# Side-chain chemistry at the interface of a nanobody and a bacterial DUF1801 protein

An alanine-rich helix offers a binder little to grip: its methyl groups must be covered at close range, while the charged side chains and loops around it must also be accommodated. This was the problem posed by a site on a bacterial DUF1801 domain-containing protein, against which a nanobody (VHH) was varied. All structures and outcomes were computed rather than measured.

Target sequence: MTVHPGDLSVEAYLAAVPEQRRPALERLRELVHQHLPDHVEDMTYKMPSYSANGQVEVAFASQKQYISVYFLLPSVMQQHHDRLQGHNYGKCCLRFSHPDRIDWPLLADLLVTTRSAEDRSCS

Starting nanobody: EVQLVESGGGLVQAGGSLRLFCAASGFPVSTNIMAWLRQAPGKRREWVALITNEGHRAYADSVKDRFTISRDNAKNTVSLQMNSLKPEDTAIYFCARLRDYQIDLWGQGTQVTVSS

Predicted starting complex, target first:
């Protein structure tokens, strides 16, 4: 029997994360909802995923060694490059080795930038 | 060989109760995240409840306060106590194991039918 992506909810995912990480991931879910209230929440990439117009723009996960947060619009991370210095980051993601290291103000600003982004427009 | 076998399904009147059981073979339930899912006719499978290896329990909103997931490590079983059953609880119920936040093992399922 093959698992379908819709078989688990975001609530089930958050219940299944390690207990040390769970309050932080619940807070992260709330922060995403606060800033992206019109985005559709589901498990599209097998993690909490947030879409506008059928395209995932934000996602986050409990990984083996860190919490990852993805900002998938091309310019969002780029606009905040100076503030990324000192963090573990890649092209489209931030990684936090422990819940206590989460930079909540930076995540909020990245979410605001995602909400206001013009590069999602077709031209 | 790893296996999950569900039992305890049947026909019950609305407002009634049932207890489902899931017997695991080939791995310990105590060190795994275990879940119950269900699939109603014409609908997608949905999760119902889970219990983590740490003992944390969680439930879908539709069954919260009516269903209780439990684990018996000595018998290597997981159970689902279902109270105050409604016709919309009618479904095939599956026991499942989660690995890396994905279901990697299912049972064959047990039918629960709630008559109005």
């Amino acid at each position: 029997m093959t698992v379908h992506p819709g078989d688990l909810s975001v609530e089930a995912y958050l219940a299944a994360v390690p207990e040390q990480r769970r309050p932080a991931l619940e807070r992260l879910r709330e922060l995403v909802h606060q800033h992206l209230p019109d985005h559709v929440e589901d498990m599209t990439y097998k993690m909490p995923s947030y879409s506008a117009n059928g395209q995932v723009e934000v996602a986050f996960a409990s990984q083996k060694q860190y919490i990852s947060v993805y900002f998938l619009l091309p310019s969002v991370m780029q606009q905040h490059h100076d503030r990324l210095q000192g963090h573990n980051y890649g092209k489209c993601c931030l990684r936090f080795s422990h819940p206590d290291r989460i930079d909540w103000p930076l995540l909020a600003d990245l979410l605001v930038t995602t909400r206001s982004a013009e590069d999602r427009s077709c031209s | 060989e790893v296996q999950l076998v569900e039992s305890g399904g049947g026909l019950v009147q609305a407002g009634g109760s049932l207890r489902l059981f899931c017997a695991a073979s080939g791995f310990p339930v105590s060190t795994n995240i275990m879940a119950w899912l269900r699939q109603a006719p014409g609908k997608r499978r949905e999760w119902v409840a889970l219990i983590t290896n740490e003992g944390h329990r969680a439930y879908a909103d539709s069954v919260k306060d009516r269903f209780t997931i439990s684990r018996d490590n000595a018998k290597n079983t997981v159970s689902l106590q279902m109270n105050s059953l409604k016709p919309e609880d009618t479904a095939i119920y599956f026991c499942a194991r989660l690995r890396d936040y994905q279901i990697d093992l299912w049972g064959q399922g047990t039918q629960v039918t709630v008559s109005s």

Residues are numbered sequentially along each chain, without an antibody numbering scheme. In the starting model, binder residues I33, W47, L50, H56 and Y101 lay along the target helix spanning E11 to A16, while binder I103 and W106 met the target's N-terminal loop. Each round modified the best design so far, the incumbent, and was judged against it.

## CDR2 and the target helices

In round 1, the N53D/H56Y variant was expected to bind about as well as the incumbent. Binder position 53 had no stable contact before or after, and tyrosine at 56 lay against target A15 and R22 as histidine had. A backbone hydrogen bond between binder W47 and target D7 was among the contacts lost, without evident net cost. The starting design was retained.

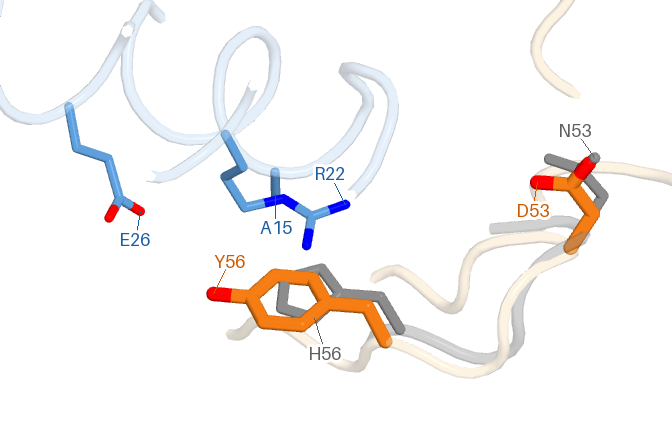
N53D/H56Y is shown with target A15, R22 and E26, with old side chains in gray, new ones in orange and target residues in blue. Here and below, any dashes link polar atoms that lie close in one sampled model; only those that persist from model to model count as bonds in the text.

With L50K, in round 2, the binder was expected to bind far less tightly. The leucine had covered target A12 and A15, whereas the variant could not be placed reliably on the target. Two methyl groups offer nothing to compensate a buried charge, which may explain why lysine was rejected.

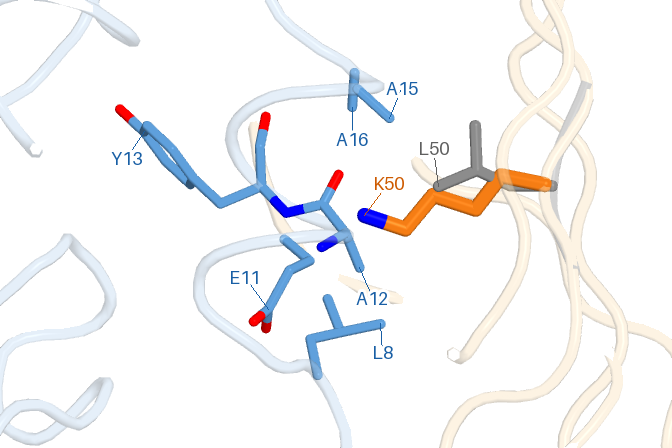
L50K is overlaid on the earlier pose, beside target E11, A12, A15 and A16.

Round 3 introduced T52F, which was predicted to make the nanobody a far looser partner. The threonine had only grazed target A15 and A16, and no dependable complex emerged with phenylalanine. The space beside the helix was perhaps too narrow for a ring, and threonine stayed.

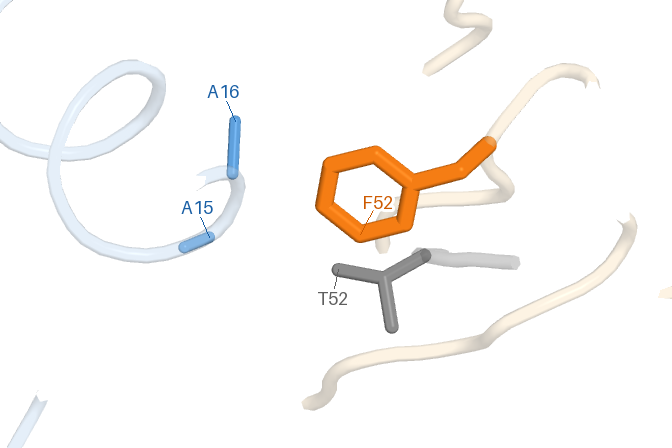
T52F is shown with target A15 and A16.

## CDR3 and the N-terminal loop

In the L98P variant of round 4, predicted recognition of the target was far poorer. The leucine had made only marginal contact with target L8, yet its replacement left the binding mode uncertain. Proline restricts the backbone and lacks an amide hydrogen, so it may have distorted the base of CDR3. It was not kept.

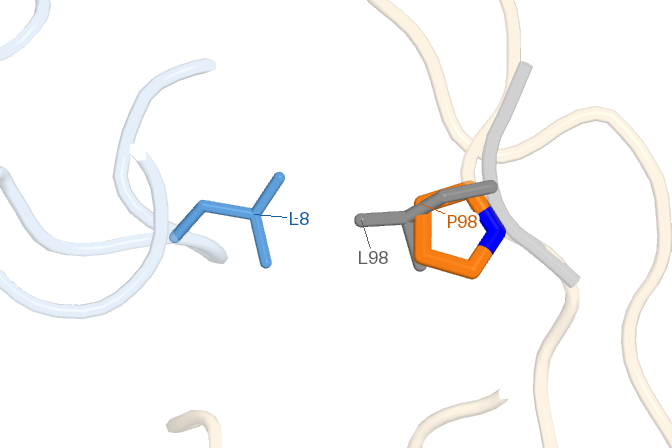
L98P is overlaid on the earlier pose, beside target L8.

For E54K/I103Y, in round 5, the modelled interface was better than the incumbent's. Binder E54 had formed a salt bridge with target R22 while lying against the like-charged target E19; lysine kept neither contact. At binder position 103, isoleucine had touched target V3, whereas the larger tyrosine rested on target D7 and L8.

Relief of repulsion, broader packing on the loop, or both could have outweighed binder W47's loss of contact with target L8 and of hydrogen bonds to target D7 and S9. Both substitutions were carried forward.

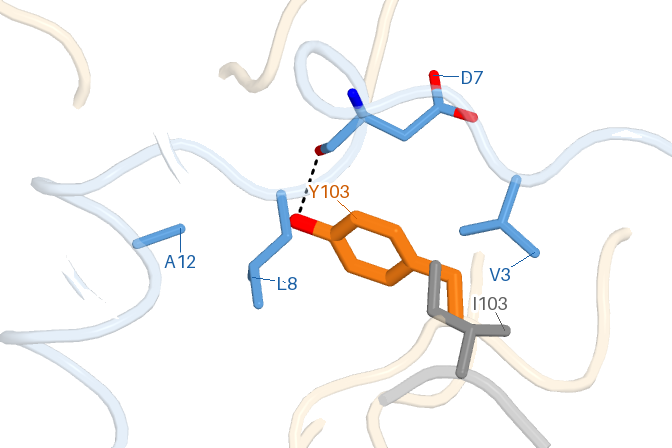
I103Y is shown with target V3, D7, L8 and A12.

## The surface between loop and helix

In round 6, binding of the L50F/L98R variant was expected to be far weaker than that of the new incumbent. Binder L50 had covered target A12 and A15, and binder L98 by then rested on target L8. The variant had no reliable placement and was discarded. Bulk against the helix or charge against a leucine could each have been responsible.

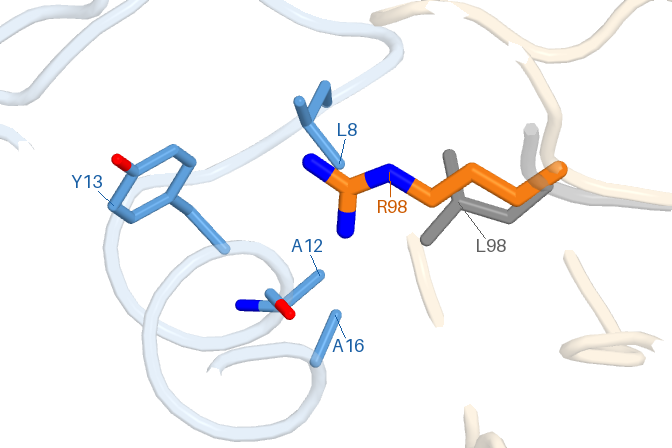
L98R is overlaid on the earlier pose, beside target L8, A12, Y13 and A16.

With L50F/L98F, in round 7, the binder was expected to bind far less tightly. The same leucine contacts were at stake, and again no credible complex formed in the model. Since both replacements were nonpolar, hydrophobicity alone appeared insufficient, and size or shape probably mattered at one or both sites. The leucines remained.

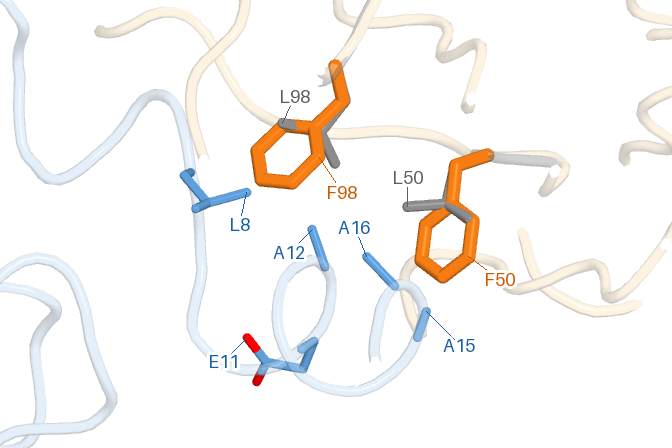
L50F/L98F is overlaid on the earlier pose, beside target L8, A12, A15 and A16.

Round 8 combined L50F/Y103W, predicted to yield a far looser partner. Binder Y103 had lain on target D7 and L8, but the variant's contacts could not be established, and it was set aside. Every variant containing L50F had fared badly, which suggested crowding at target A12 and A15, although that substitution was never tested alone.

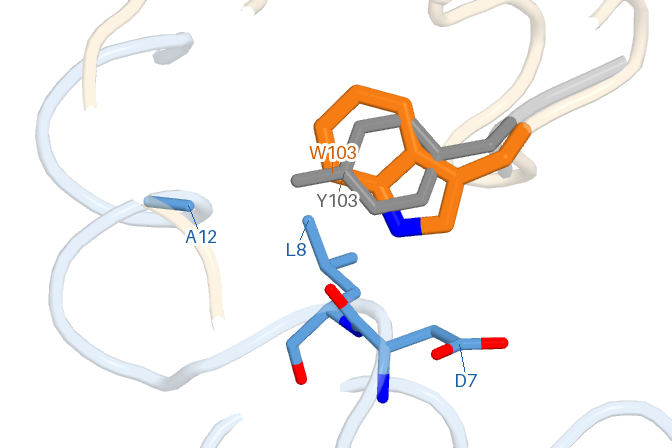
Y103W is overlaid on the earlier pose, beside target D7, L8 and A12.

In the I33F/Y103H variant of round 9, computed recognition was far poorer. The pair enlarged the binder's side chain on target A16 and shrank the one on target D7 and L8. Crowding or lost coverage were both plausible, but no trustworthy structure was available to distinguish them. Neither change was kept.

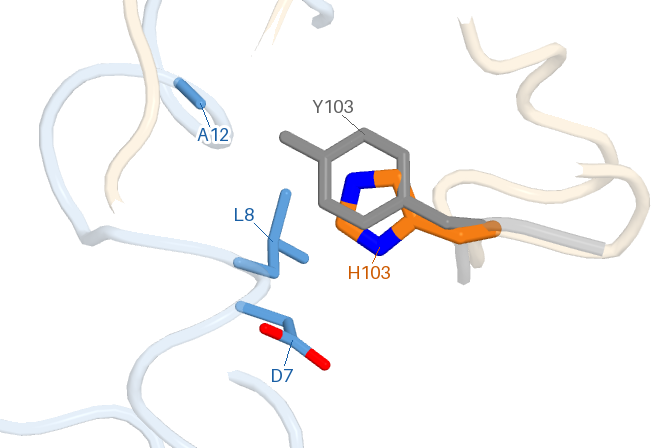
Y103H is overlaid on the earlier pose, beside target D7, L8 and A12.

For L98P/Y103F, in round 10, the modelled interface was far worse than the incumbent's. Both original residues had touched target L8, and the discarded variant found no well-defined orientation. Proline had already been damaging alone, so the result said little about the tyrosine hydroxyl.

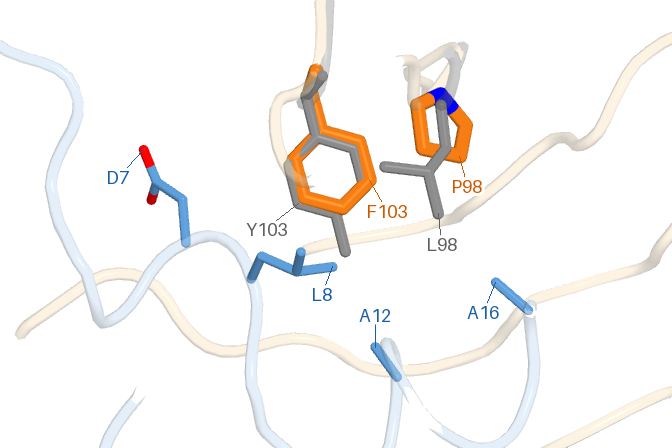
L98P/Y103F is overlaid on the earlier pose, beside target D7, L8, A12 and A16.

In round 11, binding of A58L/Y101W was expected to be far weaker than the incumbent's. Binder A58 had just reached target A15, while binder Y101 had spanned target Y13, A16 and V17. Either enlargement might have held the nanobody off the helix, although the variant's placement was too uncertain to show this. The pair was dropped.

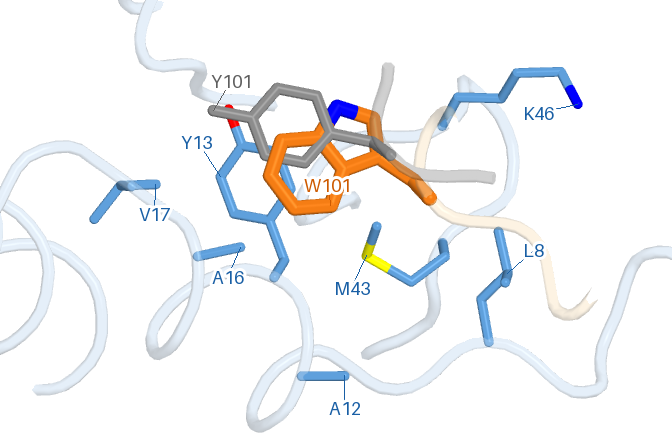
Y101W is shown with target Y13, A16, V17, M43 and K46.

With L98K/Y103R, in round 12, the binder was expected to bind far less tightly. Two flexible cations replaced the side chains covering target L8, and no convincing arrangement resulted. Any attraction to the acidic target D7 apparently failed to make up for the nonpolar packing, and the incumbent stood.

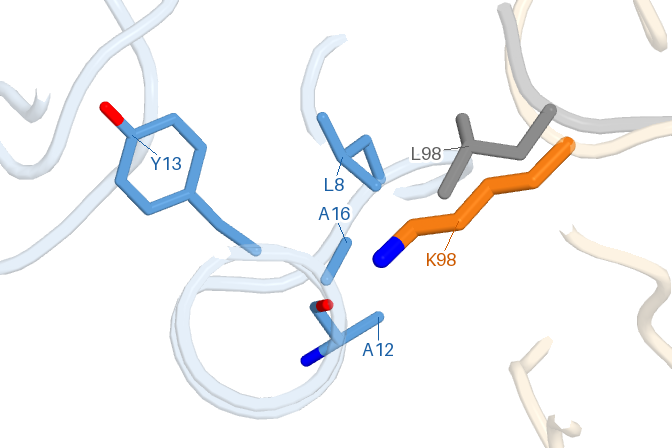
L98K is overlaid on the earlier pose, beside target L8, A12, Y13 and A16.

Round 13 introduced R99E/Y103I, predicted to give a far looser partner. Binder position 99 had no persistent contact in either form, and isoleucine only brushed target P5, G6 and D7 in place of tyrosine's packing on D7 and L8. The nanobody shifted, its L50 exchanging target A12 for A16. Poorer loop coverage was a likely cause, though the charge reversal could have acted indirectly. Neither substitution was retained.

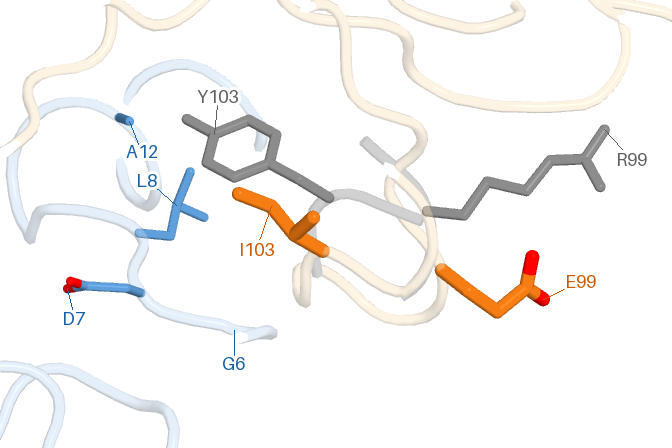
R99E/Y103I is shown with target G6, D7, L8 and A12.

In the Y101H variant of round 14, predicted recognition was far poorer. Histidine kept the contact with target Y13 but lost those with A16 and V17. This single change suggested that the larger, less polar tyrosine ring was needed to span the end of the helix, and tyrosine was retained.

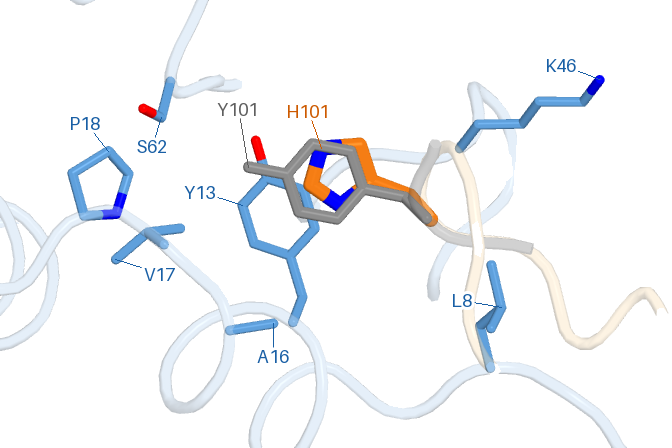
Y101H is shown with target Y13, A16, V17, P18 and S62.

## The rim of the interface

For H56L/Q102Y, in round 15, the modelled interface was worse than the incumbent's. Binder H56 had lain against target A15 and R22, whereas leucine scarcely reached R22. Tyrosine at binder position 102 lost glutamine's slight contact with target K46, and binder D61 approached the like-charged target E11. Reduced packing and added repulsion may both have counted against the pair, which was rejected.

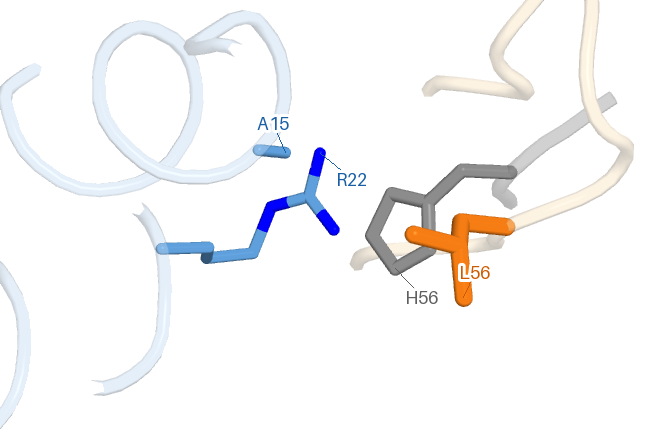
H56L is shown with target A15 and R22.

In round 16, binding with Q102Y alone was expected to be on par with the incumbent's. Tyrosine now rested on target V3 and P5, and binder W106 gained target D7, while binder H56 lost target A15. These exchanges brought no net advantage, and the substitution was not adopted. Its neutrality pointed to H56L as the likelier liability in the preceding pair.

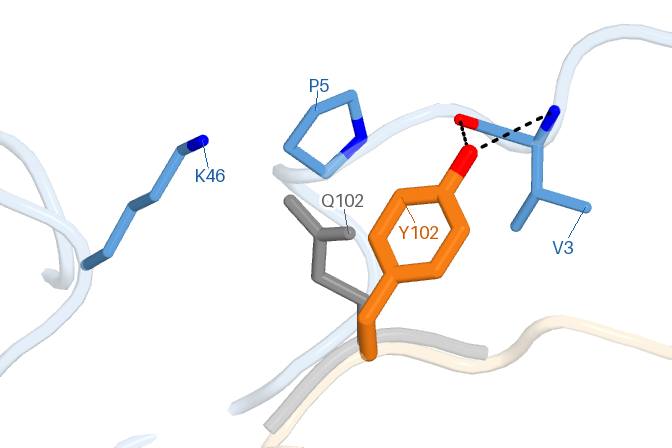
Q102Y is shown with target V3, P5 and K46.

With P28T, in round 17, the binder was expected to bind about as tightly as before. Neither residue at this CDR1 position made lasting contact with the target, consistent with the lack of effect. The incumbent was unchanged.

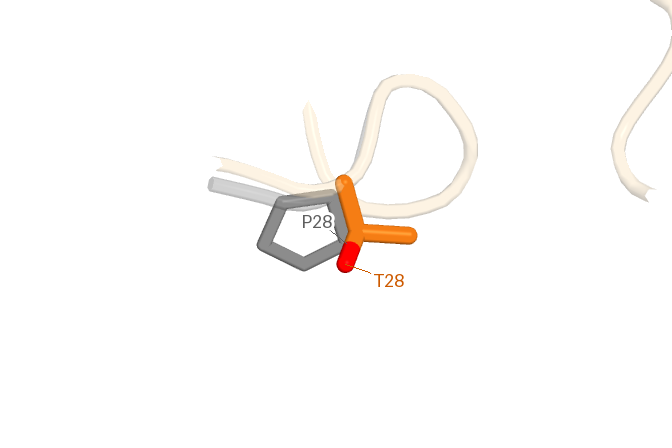
P28T is shown with no target residue near enough to be drawn.

## Contacts around target G6, D7 and L8

Round 18 introduced L98I, which was predicted to make the nanobody a tighter partner. Isoleucine lay against target L8 as leucine had, but the binder shifted. Its Y103 gained a backbone-to-backbone hydrogen bond with target G6, its H56 gained a hydrogen bond to target R22, and its W47 replaced H56 on target A15. Branching closer to the backbone may have reseated CDR3 while preserving size and hydrophobicity. This variant became the incumbent.

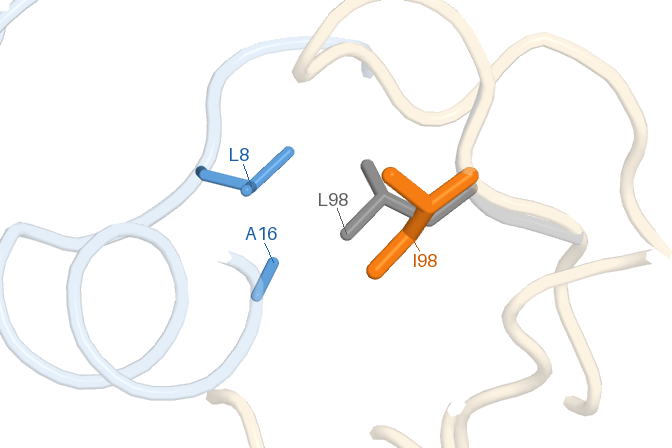
L98I is shown with target L8 and A16.

In the K54E/Y103I variant of round 19, computed recognition was far poorer. Glutamate recovered its salt bridge with target R22 and hydrogen-bonded to the backbone of target E19, but again lay near that residue's negative charge. Isoleucine gave up target G6, D7 and L8 for glancing contacts with M1 and V3. As the nanobody moved, its I98 lost target L8 and its H56 lost the hydrogen bond to target R22. The rejected reversal supported the round 5 pair without separating its members.

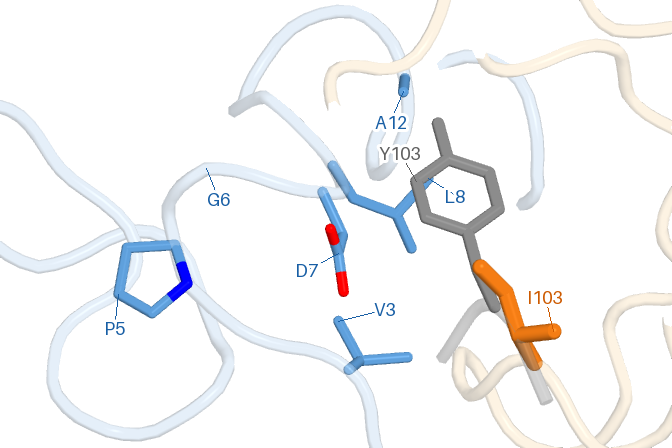
Y103I is shown with target V3, P5, G6, D7 and L8.

## The interface as a whole

The best design was that of round 18, which carried E54K/L98I/I103Y. It was predicted to bind better than the starting nanobody, and its interface was modelled with confidence.

Final nanobody: EVQLVESGGGLVQAGGSLRLFCAASGFPVSTNIMAWLRQAPGKRREWVALITNKGHRAYADSVKDRFTISRDNAKNTVSLQMNSLKPEDTAIYFCARIRDYQYDLWGQGTQVTVSS

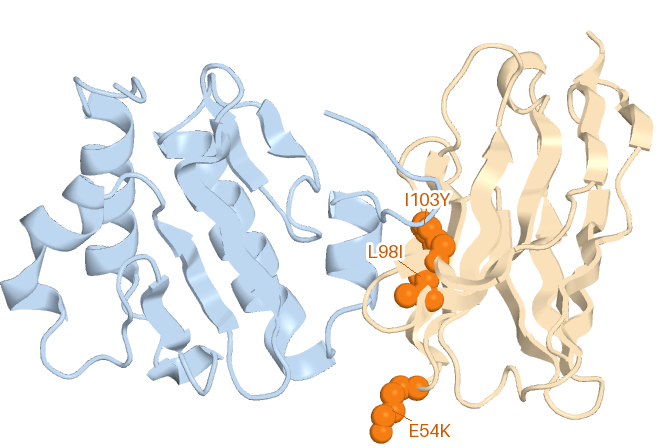
The final complex is shown with the target in pale blue, the binder in pale orange and the side chains that differ from the start as orange spheres.

On the target helix, the predictions favored aliphatic side chains flanked by aromatic ones: binder I33 on target A16 and binder L50 on target A12 and A15, with binder W47 covering target E11, A12 and A15 and binder Y101 spanning target Y13, A16 and V17. On the loop, they favored isoleucine at binder position 98 against target L8 and tyrosine at 103 across target G6 to L8, with binder W106 on target P5. Beside target R22, they appeared to prefer a polar ring at binder position 56. Lysine at binder position 54 was favored only as part of a pair and made no stable contact itself.

The predictions argued against lysine at binder position 50, phenylalanine at 52, proline at 98 and histidine at 101. Paired substitutions also cast doubt on added bulk facing the helix, on charged or aromatic residues at 98, and on replacing the tyrosine at 103. Overall, they favored closely fitted nonpolar packing on the target's alanines and L8, supported by hydrogen bonds at the edges of the site.